Interviewer: The target is a bacterial DUF952 domain-containing protein, with this sequence: MRSAMSNEPMSSDSPSIVCKIATQQQWEQMQATGKLPPAPIDVADGFIHLSTEQQVPGTLAVHFAGQSGLVVLHIRVTDIEENLRWEKSRGGELFPHLYAELPVSAVERAESVSA

The starting minibinder is: QRRRKEYSPEFRRDMLFAAELFVELYDGNNLDDPEAYEDVFRRIVERLGGLEKARELIEGMEEYGRDRLENFPEYLRLFTQRRERLMALVAAAQ

In silico complex, binder last:
């Protein structure tokens, strides 16, 4: 946690699942190769952008509006937590950022959606 | 906690544009197609406003990859390969 925004202790409400919004093609490639393929924003920012389950609707509305063929990948935090950081976005809200490649084995389920 | 170099808003914008083109190469299975790399190079030159600005971005990708993608070995390998293809086009254009 950078972020340094708060000294609150970790609570029992810490999420056990975080989400990656991907295209169907990215999901198919991930299943074929074993790892999430590069996405432009992840390459440009140098980490994989994830969301909490509660943040997914907002992320879809703001960044994926009007797109079809999307999949929400539900990721077990325990499989990635060593490399997971909670950092502020430009809006000030904390988002989960993954500083390692995301293996397909960490995906608990995949849910087709449209923004 | 890992230290991260800060980049200008302009560099980040330009890097995102280049990353989008790199993903197009990946999605189209065009990673070995010279014509596809020539198209990517031309689009970068046009978007950034000239060869010198394109060269600066493409050269800067080397440091960026070391700084940002160190923990993403497959992403770094692909990023480096594409950068090297583009650097050959920079050299040919000078």
């Amino acid at each position: 946690m950078r972020s340094a925004m708060s000294n609150e202790p970790m609570s029992s409400d810490s999420p056990s699942i975080v989400c990656k919004i991907a295209t169907q093609q990215q999901w198919e490639q991930m299943q074929a190769t074993g790892k999430l393929p590069p996405a432009p924003i992840d390459v440009a920012d140098g980490f994989i952008h994830l969301s909490t389950e509660q943040q997914v609707p907002g992320t879809l509305a703001v960044h994926f509006a009007g797109q079809s063929g999307l999949v929400v990948l539900h990721i077990r935090v325990t499989d990635i937590e060593e490399n997971l950081r909670w950092e502020k976005s430009r809006g000030g809200e904390l988002f989960p950022h993954l500083y390692a490649e995301l293996p397909v084995s960490a995906v608990e389920r995949a849910e087709s959606v449209s923004a | 906690q890992r230290r991260r170099k800060e980049y200008s808003p302009e560099f980040r914008r330009d890097m995102l544009f280049a990353a989008e083109l790199f993903v197009e190469l990946y999605d189209g299975n065009n990673l070995d197609d010279p014509e596809a790399y020539e198209d990517v190079f031309r689009r970068i030159v046009e978007r950034l406003g000239g060869l010198e600005k394109a060269r600066e971005l493409i050269e800067g990708m080397e440091e960026y990859g070391r700084d940002r993608l160190e923990n993403f070995p497959e992403y770094l390998r692909l990023f480096t390969q594409r950068r090297e293809r583009l650097m050959a086009l920079v050299a040919a254009a000078q």

Designer: Every structure and outcome here is a computed prediction, with no binding measurements behind it.

Interviewer: If the binder's arginine 2 to serine, alanine 19 to valine and arginine 68 to phenylalanine were the only differences from the start, would binding remain the same?

Designer: No, it is predicted to decrease. Position 2 stays out of contact, Val19 meets the target's Pro40 and Val43 as alanine does, and Phe68, like arginine, only grazes the target. Elsewhere, the binder's Val23 and Tyr75 lose contacts, but no single swap can be blamed.

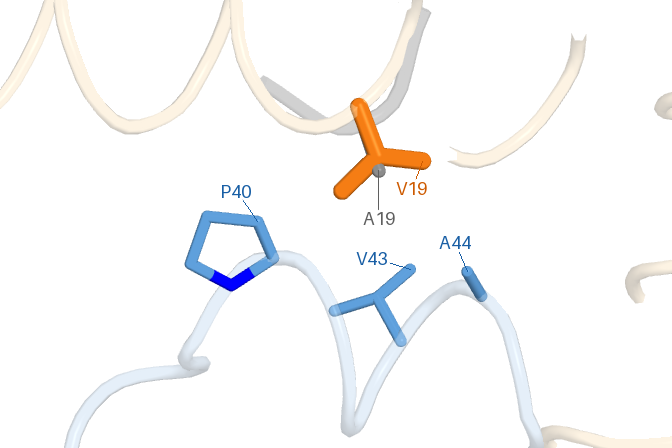
Alanine 19 to valine beside target Pro40, Val43 and Ala44, with the old side chain gray, the new one orange and target residues blue. The close-ups each come from a single predicted structure, whose polar contacts are dashed; the text counts only contacts that most of the models share.

Interviewer: Does a mutant with leucine 16 to methionine, phenylalanine 72 to arginine and phenylalanine 79 to methionine show enhanced affinity?

Designer: No, predicted affinity is greatly diminished, with no reliable docking. All three original residues make hydrophobic contacts, most broadly the loop residue Phe72, which lies against target residues 46 to 48 and 99 to 101. A charged arginine probably suits that patch poorly.

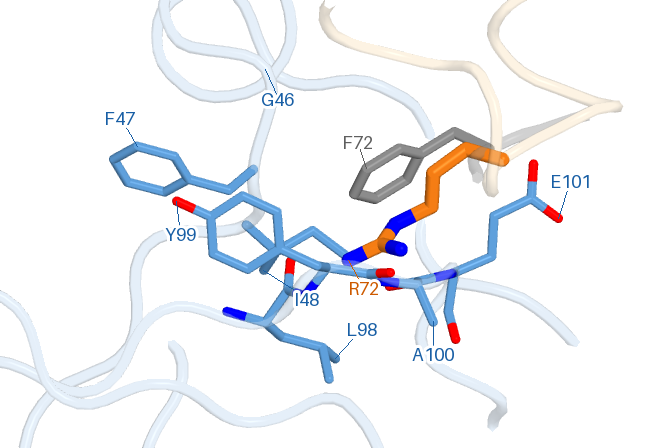
Phenylalanine 72 to arginine, overlaid on the earlier pose, near target Phe47, Ile48 and Tyr99.

Interviewer: Would you expect leucine 16 to valine alone to loosen the binder's hold?

Designer: Yes, the modelled hold loosens sharply. Leu16, on the first helix, rests against the target's Pro40, Ile41 and Ala44. Valine only skims them and the binder shifts, suggesting that the shorter side chain lacks the necessary reach.

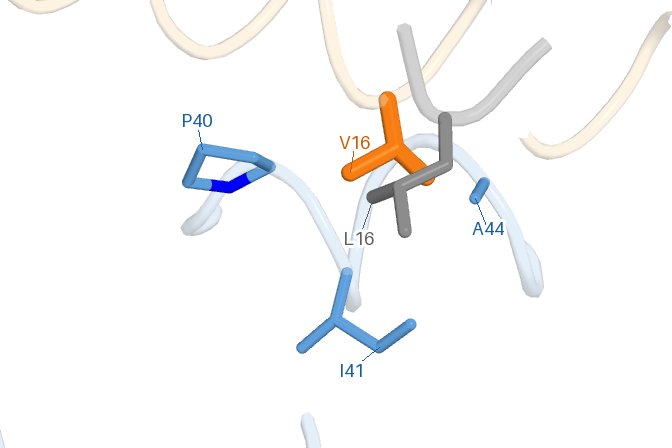
Leucine 16 to valine beside target Pro40, Ile41 and Ala44.

Interviewer: Would arginine 4 to tryptophan, glutamate 20 to serine and arginine 68 to lysine hurt how the binder sticks?

Designer: Yes, they're predicted to hurt badly, leaving its placement uncertain. Originally, Glu20 leans on the target's Pro40, and both arginines brush its Asp45 and Gly46. Those modest contacts don't explain so large a loss.

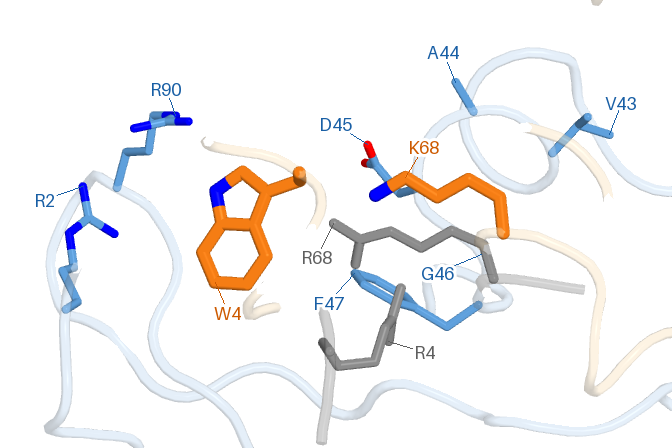
Arginine 68 to lysine and arginine 4 to tryptophan near target Asp45, Gly46 and Phe47.

Interviewer: What's the likely effect of tyrosine 75 to arginine?

Designer: Likely a large gain in binding. Tyr75, on the fourth helix, hydrogen-bonds to the backbone of the target's Leu36 and Pro37 and lies against its Pro37, Pro38 and Ile48. Arginine gives these up for a salt bridge with target Glu101. That charge pairing seems to outweigh the losses, which include contacts from the binder's Tyr26 and Asp27. This becomes the best design so far, and the next swaps build on it.

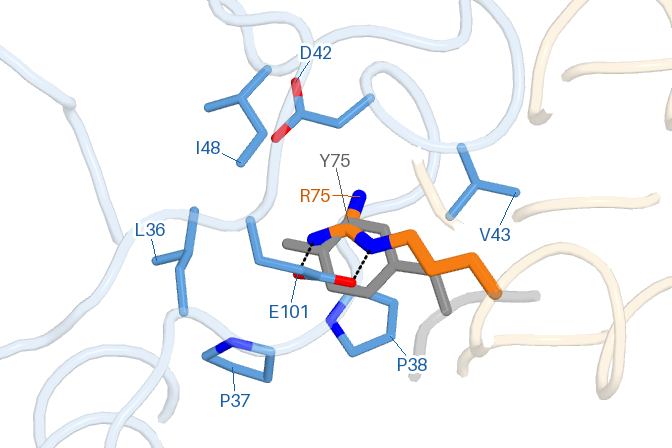
Tyrosine 75 to arginine near target Pro37, Pro38, Ile48 and Glu101.

Interviewer: How would you categorise leucine 16 to serine, alanine 19 to valine and arginine 68 to histidine together?

Designer: Strongly affinity-reducing, by prediction. Val19 keeps alanine's contacts and His68 gains a hydrogen bond to the target's Ala44 backbone, but the binder's Tyr64 loses its own. Small, polar Ser16 drops out of contact, making it a plausible culprit given the earlier result with valine there.

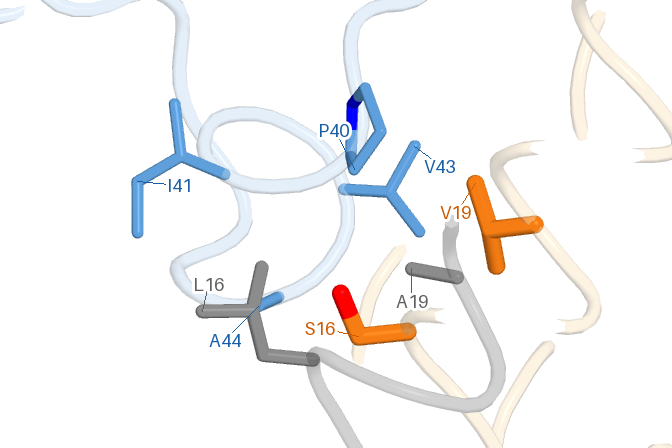
Alanine 19 to valine and leucine 16 to serine beside target Pro40, Ile41, Val43 and Ala44.

Interviewer: With glutamate 20 to histidine, aspartate 27 to serine and phenylalanine 72 to tyrosine, would binding stay the same?

Designer: No, computed binding falls steeply, and no dependable complex emerges. Asp27 has little contact to lose, whereas Glu20 and Phe72 both sit against the target. Tyrosine's extra hydroxyl might not fit at 72, but that swap isn't isolated.

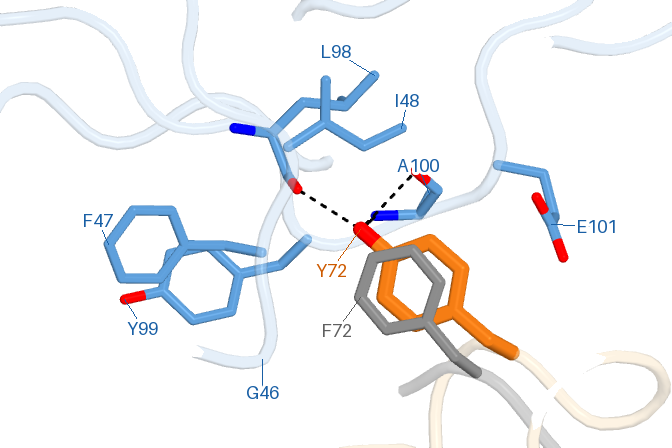
Phenylalanine 72 to tyrosine near target Phe47, Ile48 and Tyr99.

Interviewer: Do tyrosine 64 to isoleucine, arginine 68 to valine and phenylalanine 72 to tyrosine enhance affinity?

Designer: No, expected affinity is much diminished, and the binding position is again unresolved. Isoleucine cannot make the side-chain hydrogen bond that Tyr64, on the third helix, offers the target's Ala44 backbone. Either of the other swaps could also contribute.

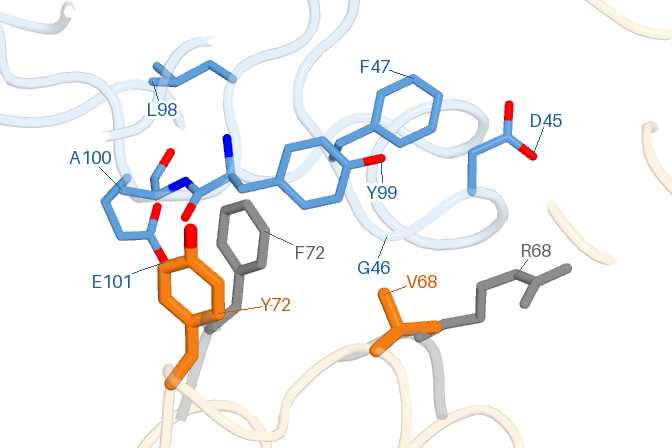
Phenylalanine 72 to tyrosine and arginine 68 to valine, superimposed on the earlier pose, near target Asp45, Phe47 and Tyr99.

Interviewer: Would leucine 31 to phenylalanine loosen the hold?

Designer: Yes, it loosens in the prediction. Neither residue at this loop position stays in touch with the target, so the contacts offer no explanation.

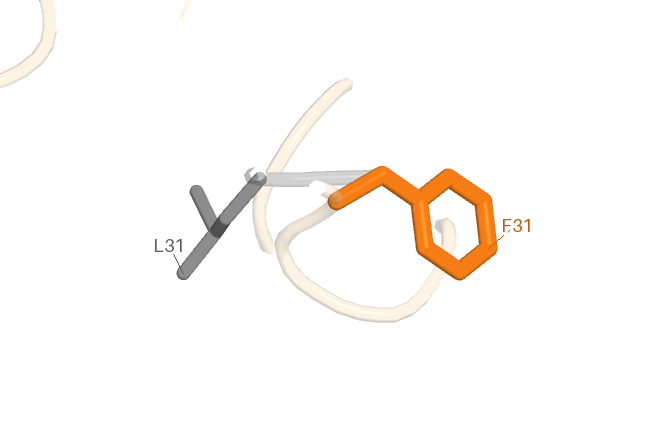
Leucine 31 to phenylalanine, with no target residue close enough to draw.

Interviewer: Would glutamate 62 to lysine hurt binding?

Designer: No, likely no real effect. This third-helix position makes no lasting target contact with either side chain, which may be why reversing its charge is tolerated. The swap isn't kept at this point.

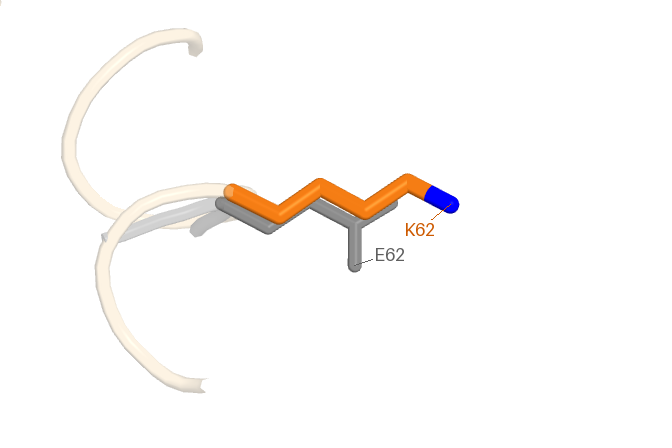
Glutamate 62 to lysine, with no target residue nearby.

Interviewer: What's the likely effect of leucine 16 to phenylalanine?

Designer: Likely a loss in binding, though milder than with valine. The ring still meets the target's Pro40, Ile41 and Ala44, so I infer that shape matters here as well as hydrophobicity.

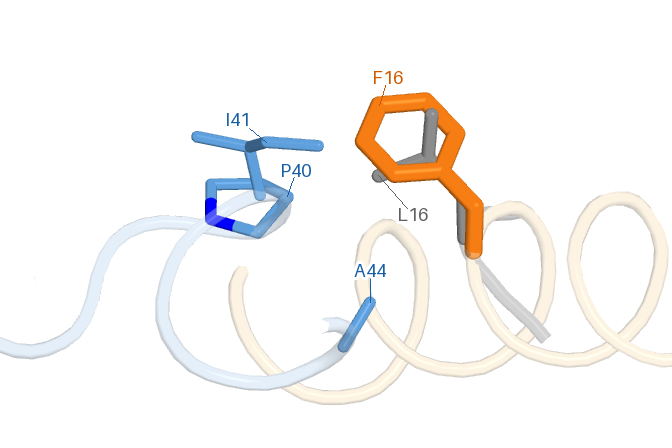
Leucine 16 to phenylalanine beside target Pro40, Ile41 and Ala44.

Interviewer: How would you categorise aspartate 27 to tyrosine, leucine 31 to phenylalanine and arginine 66 to glutamine?

Designer: Affinity-enhancing, as modelled. Asp27 only brushes the target's Gln25 and Gln29, whereas Tyr27 settles against its Gln25 and Pro37, and the binder's Tyr26 regains Pro37. Positions 31 and 66 remain out of contact. Aromatic rings pair well with proline, so Tyr27 is the plausible source, though it isn't tested alone. All three swaps carry forward in the best design so far.

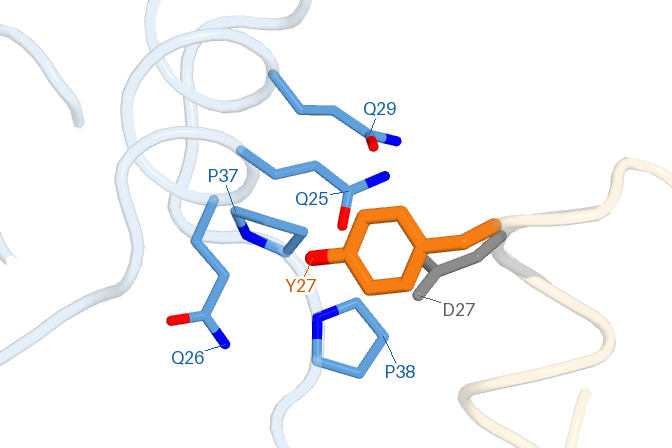
Aspartate 27 to tyrosine near target Gln25, Gln29 and Pro37.

Interviewer: After glutamine 66 to alanine, phenylalanine 72 to asparagine and arginine 75 to leucine, would binding remain the same?

Designer: No, it is predicted to drop heavily, with no trustworthy arrangement of the pair. Gln66 has no contact to lose, but Asn72 lacks the broad ring and Leu75 cannot form the salt bridge to target Glu101. Both losses may matter.

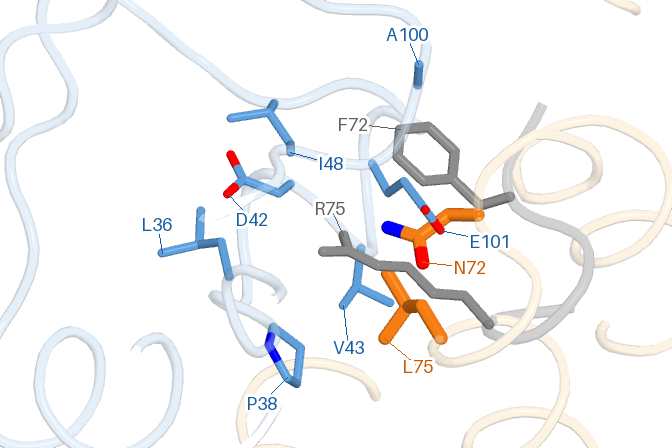
Phenylalanine 72 to asparagine and arginine 75 to leucine near target Pro38, Ile48 and Glu101.

Interviewer: Is affinity enhanced by arginine 4 to histidine, arginine 12 to serine and glutamate 20 to aspartate?

Designer: No, computed affinity is far lower. His4 keeps the hydrogen bond that Arg4 now makes to the target's Asp45 backbone but loses its Phe47. Ser12 removes a like charge near target Arg90, and Asp20 still meets target Pro40. However, the binder's Leu16, Ala19 and Phe72 each shed contact, suggesting a poorer overall fit.

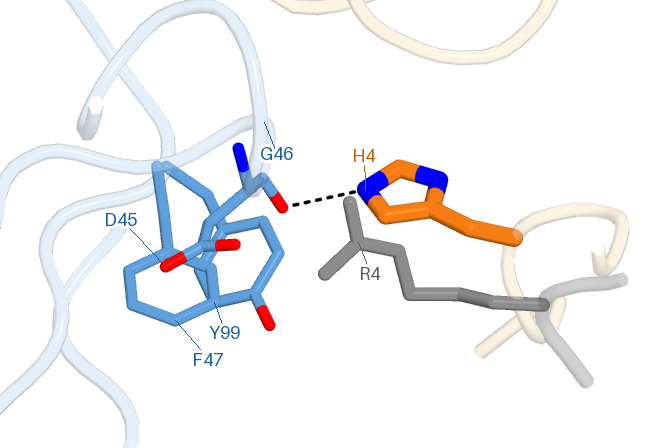
Arginine 4 to histidine near target Asp45, Gly46 and Phe47.

Interviewer: Would you expect arginine 4 to leucine, arginine 68 to alanine and glutamate 74 to glutamine to loosen the hold?

Designer: Yes, the predicted hold is much looser. Leu4 touches the target's Asp45 but loses both the hydrogen bond and the contact with its Phe47, while Ala68 makes only glancing contact. Gln74 gains a hydrogen bond to target Lys35, apparently too little to compensate.

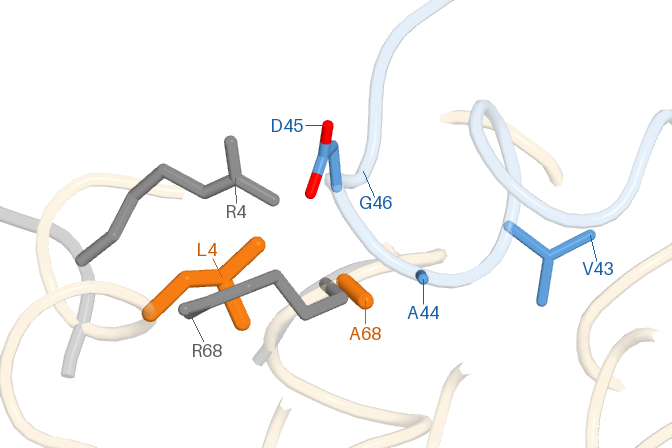
Arginine 4 to leucine and arginine 68 to alanine near target Asp45 and Gly46, with the old binder laid onto the new pose.

Interviewer: Would arginine 68 to threonine alone hurt?

Designer: Yes, it's predicted to hurt considerably. Arg68 only skims the target's Ala44, Asp45 and Gly46. Threonine sits against that aspartate, while the binder's Arg4 loses target Phe47. Perhaps a long, positive side chain suits this acidic spot, but the contacts don't account for the size of the loss.

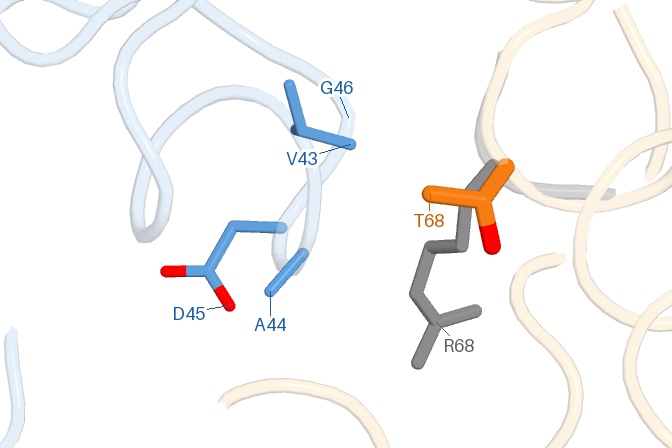
Arginine 68 to threonine near target Ala44, Asp45 and Gly46.

Interviewer: What's the likely effect of asparagine 30 to arginine, glutamate 62 to lysine and arginine 82 to glutamine?

Designer: Likely a gain in binding. None of these positions holds a contact before or after, so the effect is presumably indirect. The binder's Phe22 now meets the target's Pro38 and Val43, and its Ala19 takes over target Ala44 from Leu16. Lys62 alone is neutral in an earlier design, and no single swap can claim the credit. All three join the best design so far.

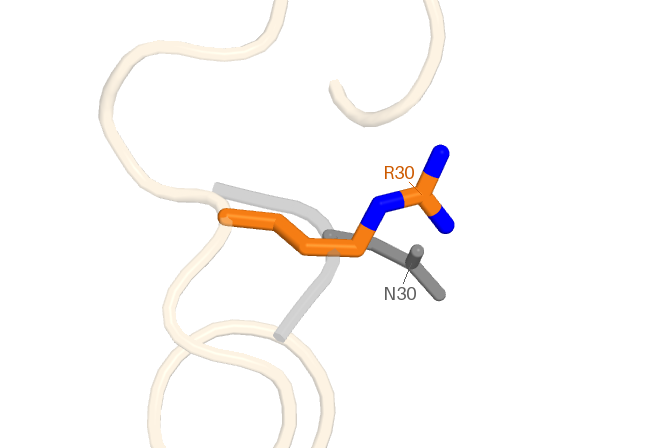
Asparagine 30 to arginine, with no target residue within drawing range.

Interviewer: How would you categorise phenylalanine 22 to glutamate, valine 23 to leucine and glutamate 74 to arginine?

Designer: Severely affinity-reducing in the prediction, with no convincing docked structure. Glu22 puts charge where a ring meets the target's Pro38 and Val43, and Leu23 adds bulk beside its residues 38 to 40. Arg74 removes repulsion with target Glu101 but also a salt bridge to target Lys35. Their effects can't be separated.

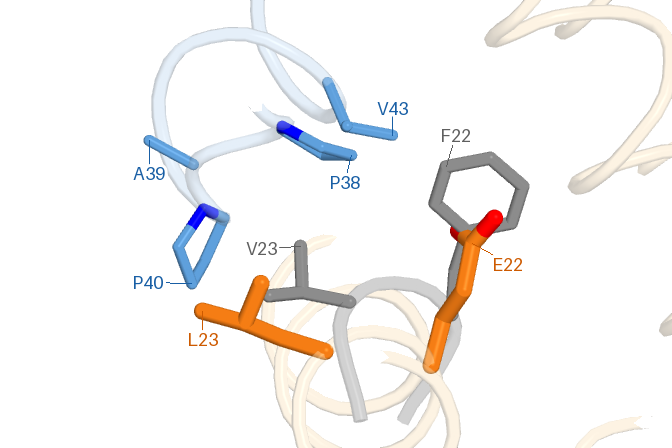
Valine 23 to leucine and phenylalanine 22 to glutamate beside target Pro38, Ala39, Pro40 and Val43.

Interviewer: Which design is best overall?

Designer: The one carrying Tyr27, Arg30, Phe31, Lys62, Gln66, Arg75 and Gln82. Its interface is modelled confidently, and it is predicted to bind far better than the start: QRRRKEYSPEFRRDMLFAAELFVELYYGNRFDDPEAYEDVFRRIVERLGGLEKARELIEGMKEYGQDRLENFPERLRLFTQQRERLMALVAAAQ

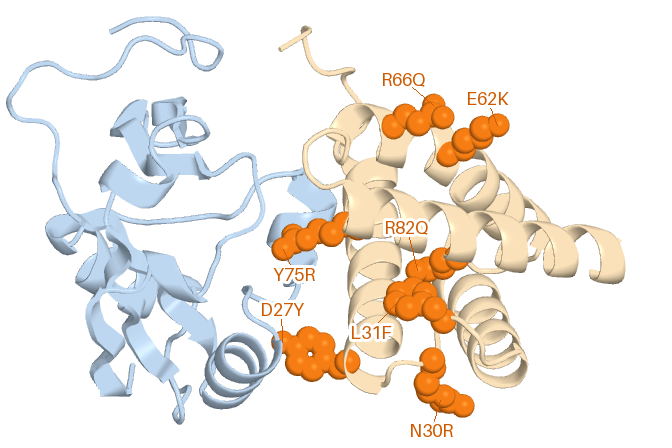
The whole final complex, with the target pale blue, the binder pale orange and the changed side chains as orange spheres.

Interviewer: What does this target want from a binder?

Designer: The predictions favor nonpolar cover for the target's stretch from Pro37 to Ala44: leucine at binder position 16, compact Ala19 and Val23, and rings at 22, 26, 27 and 79. They favor Phe72 across the target's Phe47, Ile48 and Tyr99, with Tyr64 and Arg4 hydrogen-bonding to the target backbone. The clearest single gain is Arg75 paired with target Glu101.

They argue against shrinking or enlarging Leu16, and against replacing Arg68 despite its light contacts. Changing Phe72 or Glu20 also looks risky, although that evidence comes only from combined swaps.